Student: A phenylalanine sits on a helix of the target, a response regulator from Pseudoroseomonas, and a 72-residue minibinder lies against it. What surrounds that ring?

The target sequence is MDDTAGPGPPHPCPRTPPAMPTAGSHVVIVDDDPDVCDALRFLLEADGRAARGYASAPEFLRAAPGEDIACLVLDYRLPDRNGLDLARQARALGIAAPILLIAGSPDPGLQQRAERLGIRHVLAKPLADDTLLQAIRDSLGPQDSGQPPTVS

The starting binder is RSKRDWTEWLLRVLERYLRRALRALRRAIAAALEDEEDEEESATASEAIARFRRIRRRFRELREKLKKKLRR

Predicted structure:
């Protein structure tokens, strides 16, 4: 069942009025700890960015086709899958947003596999204080044109 | 484990952000008061204070939750 694309309300065309000039793109966070999601959302909102957290990979995947995602932040260790598998599943749903992957243990092959999925950053825990917010800002940039990420 | 690393990192970053927000608030209040003597600038200062209070309240709530996780 699709979100709003199918038949439903009496109005025949799904039409969104013109949004504010900055369409409501969100930084989306997936981490199985709701307190981590809440804390990251607070930091992003304090930095002036709309953010939304999902404590469950299945809940995120269910909502993802209807989300206006500016950047996706995935914890690598999730209860039911790793963050790379989740990134693959998000790409299969058509999500082209930049992805940042947060991992606790270095994995020599992880960086290469992440790059194949267009993941902009693999950030190793423990993070330096500004690393995550800087990586998010870099992904959103002054130019959020939607062009494919360039591999350096 | 890696959840503890997250929690410790978040506590550090939240405290750092609060300090930066406090410094920015002090500068905004000082600038507003210096520009206009008893003008509408106290409304701008009140707005900055209200924003800081909201941020501080959320910070305290998050800090307590995160500290509780570390005690375990």
């Amino acid at each position: 069942m699709d979100d709003t694309a199918g038949p439903g309300p009496p109005h025949p065309c799904p039409r969104t009025p013109p949004a504010m000039p900055t369409a409501g793109s969100h930084v989306v966070i997936v981490d199985d700890d709701p307190d981590v999601c809440d804390a990251l959302r607070f930091l992003l909102e304090a930095d002036g960015r709309a953010a939304r957290g999902y404590a469950s990979a299945p809940e995120f995947l269910r909502a993802a086709p209807g989300e206006d995602i500016a950047c996706l932040v995935l914890d690598y260790r999730l209860p039911d899958r790793n963050g790379l598998d989740l990134a693959r599943q998000a790409r299969a749903l058509g999500i082209a947003a930049p992805i940042l992957l947060i991992a606790g243990s270095p994995d020599p092959g992880l960086q290469q596999r992440a790059e194949r999925l267009g993941i902009r950053h693999v950030l190793a825990k423990p993070l330096a204080d500004d690393t995550l917010l800087q990586a998010i800002r870099d992904s959103l940039g002054p130019q959020d044109s939607g062009q494919p990420p360039t591999v350096s | 484990r890696s959840k503890r690393d997250w929690t410790e990192w978040l506590l550090r970053v939240l405290e750092r952000y609060l300090r930066r927000a406090l410094r920015a608030l002090r500068r905004a209040i000082a600038a507003a008061l210096e520009d206009e003597e008893d003008e509408e600038e106290s409304a701008t200062a009140s707005e900055a204070i209200a924003r800081f209070r909201r941020i501080r309240r959320r910070f305290r709530e998050l800090r307590e939750k995160l500290k509780k996780k570390l005690r375990r």

Tutor: The ring is target F42, part of a hydrophobic patch with V36, A39, L40 and L43, flanked by acidic residues such as D33, D35 and D129. The binder's first helix covers the patch, while its second runs past F42 to D35. All structures and outcomes here are computed predictions, plausible but unmeasured. We compare each mutant with the baseline, the best design so far.

Student: Binder S2, in the first helix, grazes target R77 and K125. Could S2→I boost affinity?

Tutor: No, predicted binding stays level, so the baseline stands. I2 rests against R77, but this peripheral contact seems to add little.

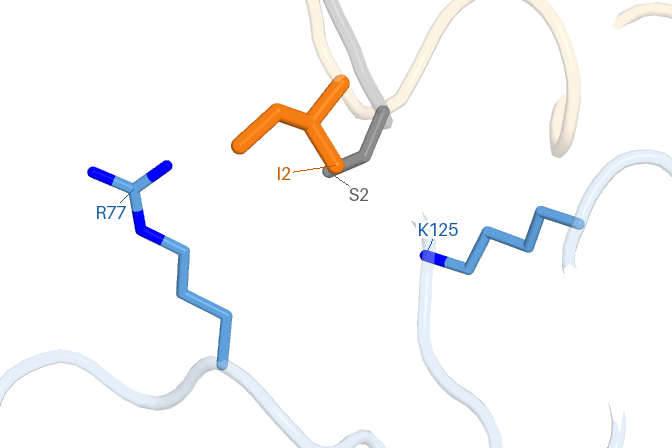
S2→I beside target R77 and K125, with the old side chain gray, the new one orange and target residues blue. These views use one predicted model apiece and draw its polar contacts as dashes; the discussion ignores those that don't recur across predictions.

Student: In the binder's second helix, I55 leans on target F42 and F59 just brushes it. Is the mutant with I55→R and F59→Y worse at binding?

Tutor: No, it is predicted to be better, and becomes the baseline. R55 and Y59 meet F42 much as their predecessors do, so the contacts don't explain the gain or show which swap matters.

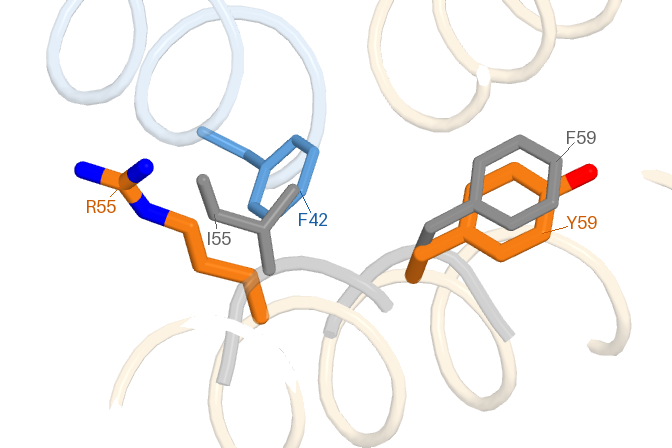
I55→R and F59→Y beside target F42.

Student: Binder W9 lies against target L127, D129 and L132 and hydrogen-bonds to the backbone of L127 and A128. Binder L62 touches target D38, A39 and F42, and binder K69 forms salt bridges with D33 and D35. Suppose we have W9→R, L62→I and K69→R. Is this a poorer binder?

Tutor: Yes, a far poorer one in the prediction, and it is dropped. No reliable bound arrangement emerges. Arginine may sit badly among the leucines around binder position 9, but any of the swaps could contribute.

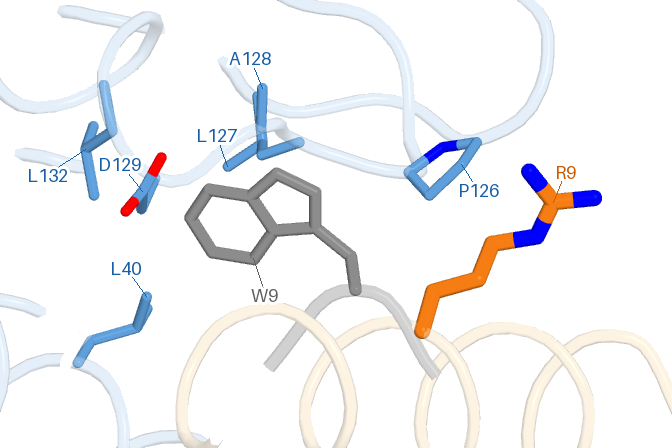
W9→R near target L127, A128, D129 and L132.

Student: Could L62→I alone, at that contact with target D38, A39 and F42, strengthen binding?

Tutor: No, binding is expected to stay level, and the baseline keeps L62. Isoleucine, similarly sized and hydrophobic, touches the same residues. That shifts suspicion for the previous loss toward the arginines.

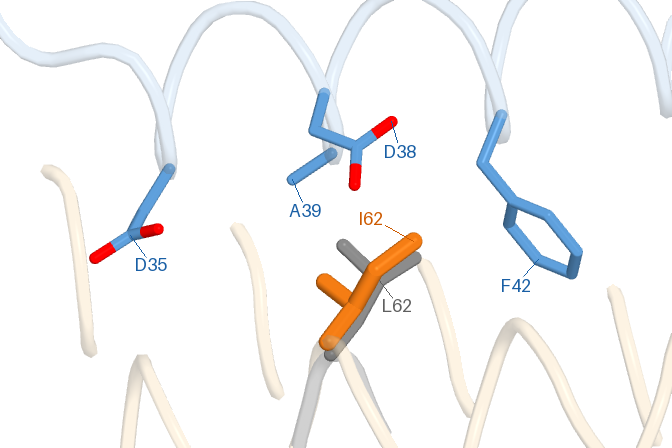
L62→I beside target D38, A39 and F42.

Student: Binder D5 skims target P126, and binder L14 touches F42 and L43. Binder R58 rests on F42 and pairs with E45, near the target's like-charged R41. Is the mutant with D5→S, L14→A and R58→Q worse?

Tutor: Yes, it is predicted to be worse and is set aside. A14 and Q58 still touch F42, but alanine no longer reaches L43 and glutamine loses the salt bridge. Either loss could matter, while S5 still only skims P126.

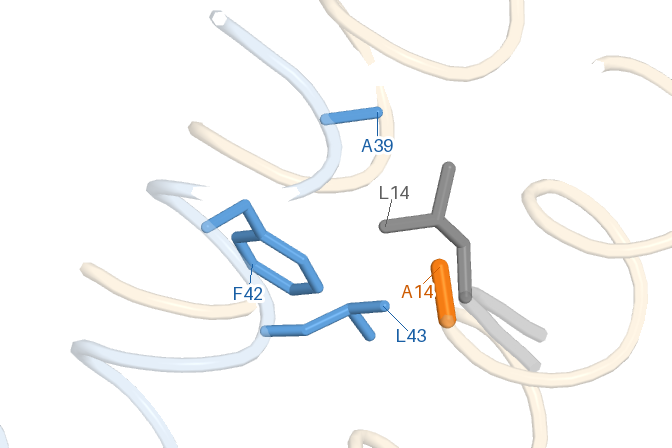
L14→A beside target A39, F42 and L43.

Student: Suppose that leucine against target F42 and L43 changes alone, as L14→M. Does the binder become poorer?

Tutor: No, it is modelled as a better one, and this is the new baseline. M14 keeps both contacts and adds target A39. Its longer, flexible side chain probably fits the hydrophobic patch more fully.

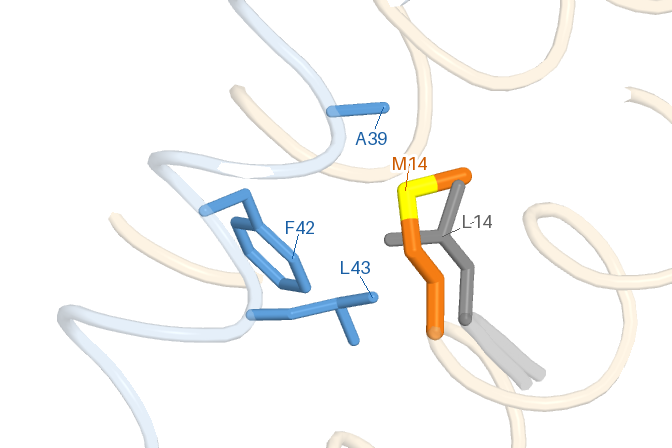
L14→M beside target A39, F42 and L43.

Student: Binder W9 now touches target L43 as well as the L127 loop, and binder R58 still meets F42 and E45. Could W9→R with R58→D boost binding?

Tutor: No, predicted binding falls sharply, and neither swap is kept. Again a mutant carrying R9 has no dependable placement, which suggests that arginine is unwelcome there. However, D58 might also repel target E45.

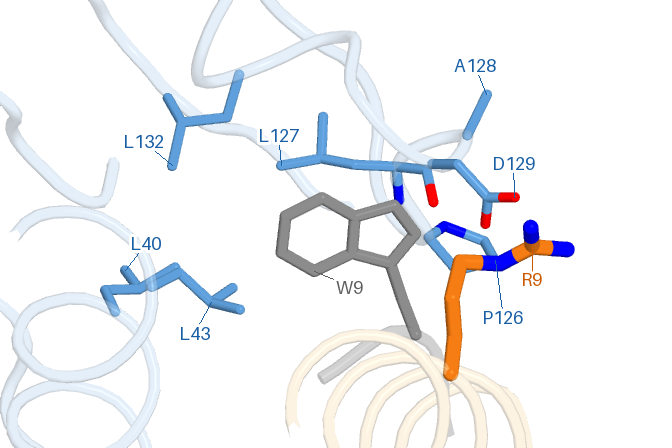
W9→R near target L43, L127, D129 and L132.

Student: Binder V13 sits against target L43 and D129, and binder K65 against D35. Does the mutant with V13→H and K65→V bind worse than the baseline?

Tutor: Yes, it is computed to be worse, so the baseline holds. Those contacts persist, and H13 even adds a hydrogen bond to the D129 backbone. Perhaps a polar ring suits L43 poorly, or removing a positive charge near D35 is costly.

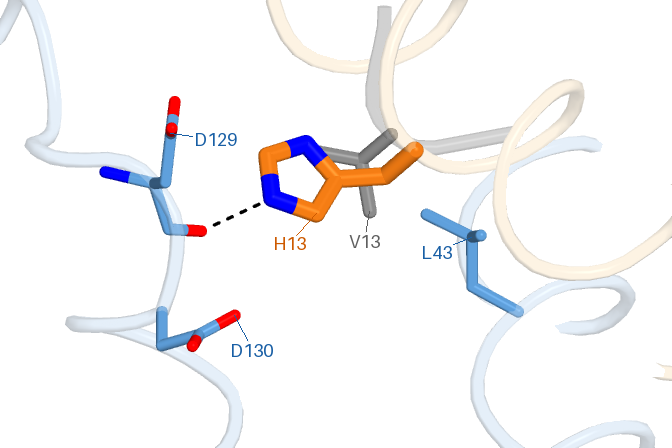
V13→H near target L43, D129 and D130.

Student: Binder L66 touches target D35. Suppose L66→F is present. Is the binder poorer?

Tutor: No, it is predicted to be about as good, and L66 stays. The ring reaches target V36 and A39 as well, and binder K65 gains a salt bridge with D35. More contact evidently need not improve a design.

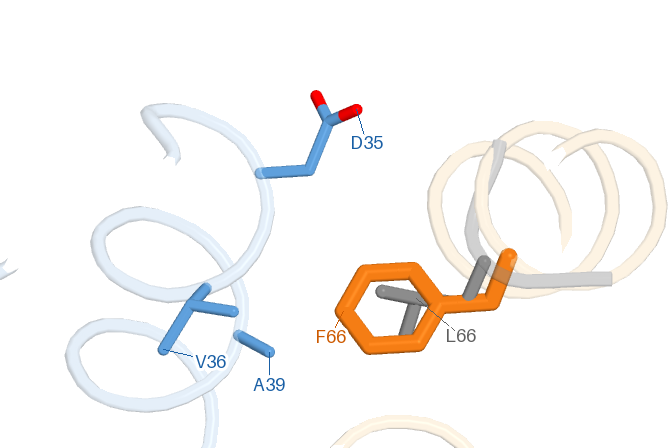
L66→F beside target D35, V36 and A39.

Student: Binder R51, in the second helix, makes no consistent contact with the target. Could R51→M raise affinity?

Tutor: No, expected affinity is level, and the swap is left out. Methionine finds no lasting partner either, presumably because this position lies outside the interface.

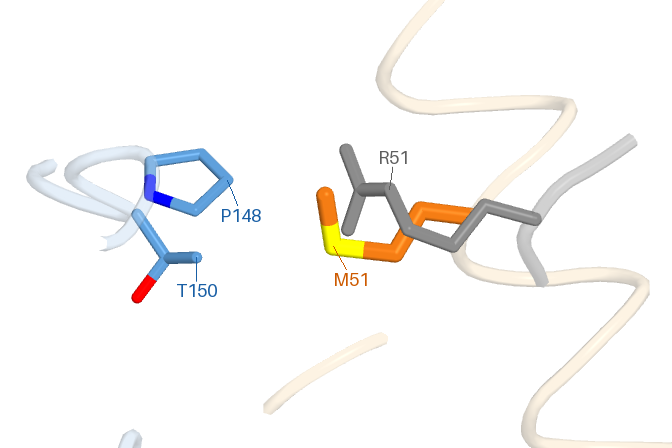
R51→M with target P148 and T150.

Student: Binder W9 holds target L43, L132 and the L127 loop, binder V13 meets L43 and D129, and binder L62 meets D38, A39 and F42. Is the mutant with W9→S, V13→L and L62→I worse?

Tutor: No, it is predicted to be better, and all three enter the baseline. L13 and I62 keep the same partners, while S9 only grazes target P126 and L127, and binder R12 loses its salt bridge with D129. So the tryptophan is dispensable here. Since L62→I alone is neutral in an earlier baseline, fuller packing by L13 or less crowding at position 9 seems likelier, though neither is isolated.

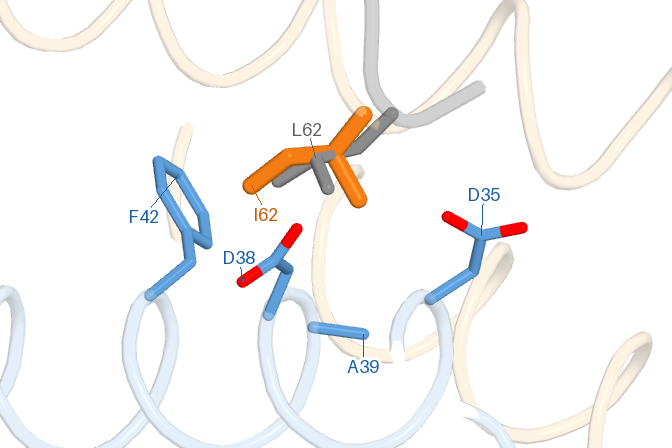
L62→I beside target D35, D38, A39 and F42.

Student: Binder L10 nestles against target V36 and A39. Suppose we make L10→F. Does binding suffer?

Tutor: Yes, predicted binding is far poorer, so L10 remains. The ring touches target L40 and L43 as well, but it may be too bulky for this central spot, keeping the helix from seating well.

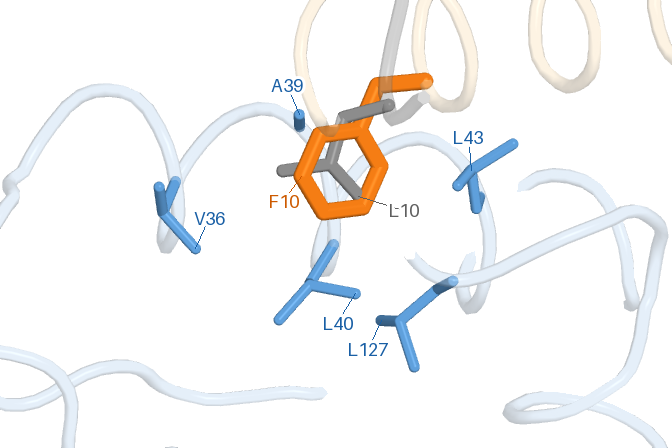
L10→F among target V36, A39, L40, L43 and L127.

Student: Neither binder S2 nor T44, in the second helix, has a stable target contact in this baseline. Could S2→I with T44→W boost binding?

Tutor: No, the pair is predicted to reduce it and is discarded. I2 leans on target K125, W44 finds no regular partner, and binder R55 loses a contact with target A46. That might reflect a small change in seating.

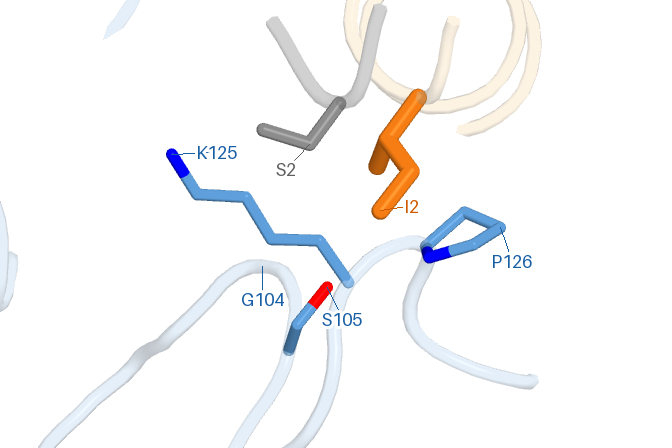
S2→I near target G104, S105, K125 and P126.

Student: Is T44→W alone, replacing that unengaged threonine, worse than the baseline?

Tutor: No, it is equivalent in the prediction, and is not adopted. The binder shifts position, and W44 touches target C13, outside the main site. This points to I2, alone or combined with W44, as the previous mutant's problem.

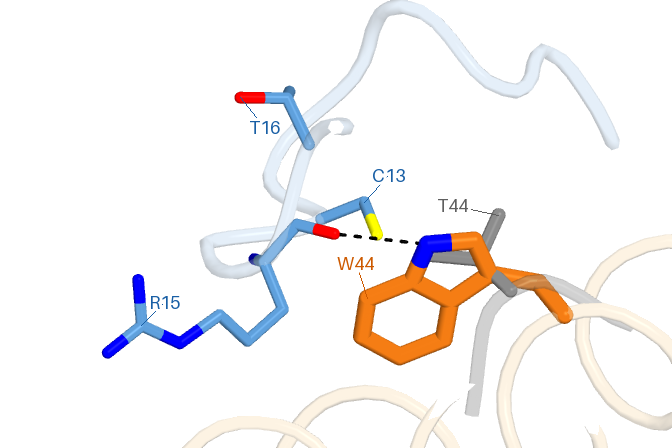
T44→W near target C13, R15 and T16, with the old binder overlaid on the new pose.

Student: Binder S2 is still unengaged, while binder K69 pairs with target D33 and D35. Suppose S2→I and K69→R are both present. Is this a poorer binder?

Tutor: Yes, it is modelled as poorer, so neither is kept. R69 preserves both salt bridges, and I2 again meets target K125. Isoleucine is a suspect, but it is neutral in the starting design, so any harm would depend on context, and R69 is not cleared.

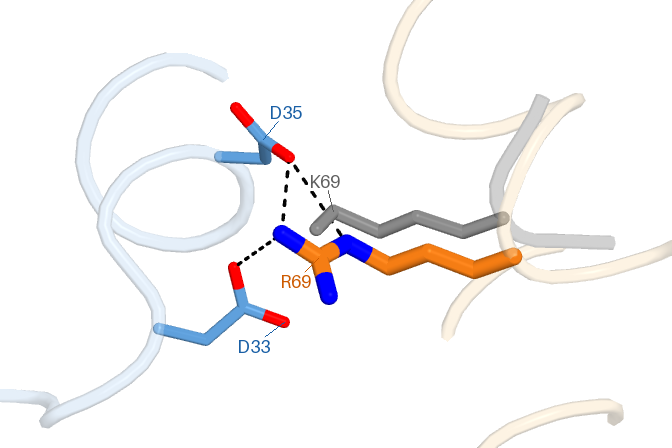
K69→R beside target D33 and D35.

Student: Binder S9 lightly touches target P126 and L127, and binder Y17 rests on L133. Could S9→K with Y17→F improve affinity?

Tutor: No, predicted affinity drops, and the baseline stands. K9 hydrogen-bonds to the L127 backbone, touches A128 and forms a salt bridge with D129. F17 meets target A46 instead of L133, while binder R55 loses A46. The cost may lie in that rearrangement, or in another long, positive side chain at position 9.

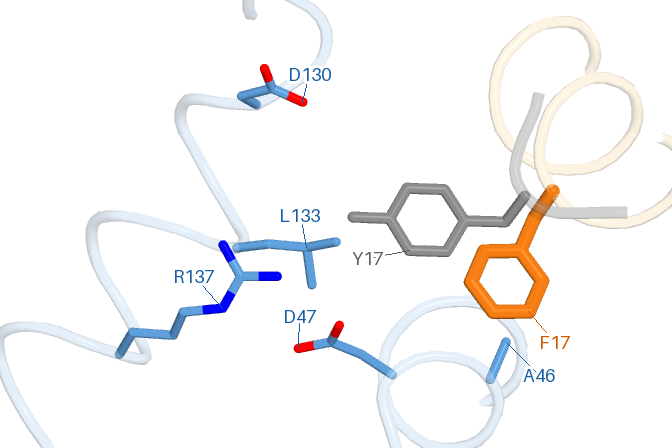
Y17→F near target A46, D47, D130, L133 and R137.

Student: Which design comes out best overall?

Tutor: The one carrying W9→S, V13→L, L14→M, I55→R, F59→Y and L62→I. It is predicted to bind far better than the start, with a confidently modelled interface.

Its sequence is RSKRDWTESLLRLMERYLRRALRALRRAIAAALEDEEDEEESATASEAIARFRRRRRRYREIREKLKKKLRR

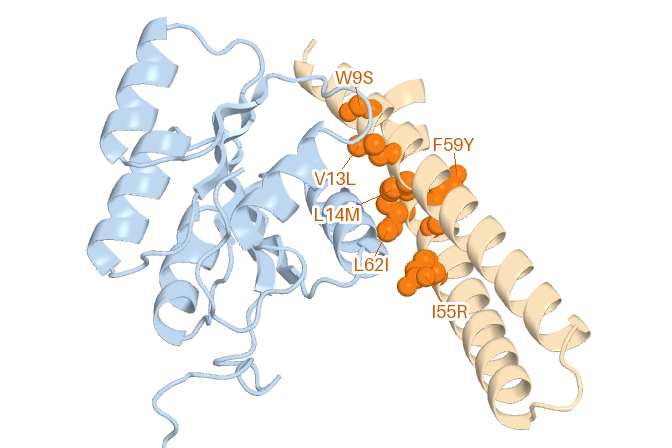
The final complex, with the target pale blue, the binder pale orange and side chains that differ from the start as orange spheres.

Student: So what does this target want from a binder?

Tutor: The predictions favor a fitted hydrophobic center with positive charges around it. On the binder's first helix, W6, L10, L13 and M14 cover target V36, A39, F42, L43 and L127, while Y17 reaches L133. Flexible methionine at 14 is the only gain traced to a single swap. On the second helix, R55, aromatic Y59 and aliphatic I62 surround target F42, with leucine also serving at 62. Around the edge, binder R16, R20 and R58 pair with target D129, D130 and D38 respectively, and binder K69 with D33 and D35, though no swap isolates the worth of those charges.

The clearest thing to avoid is phenylalanine at binder position 10. Less certainly, because the swaps come in groups, the predictions disfavor arginine or lysine at 9, histidine at 13, alanine at 14, isoleucine at 2 in the final design, and losing the positive charge at 58 or 65. They favor side chains that fit the patch around F42 over ones that merely touch more of the target.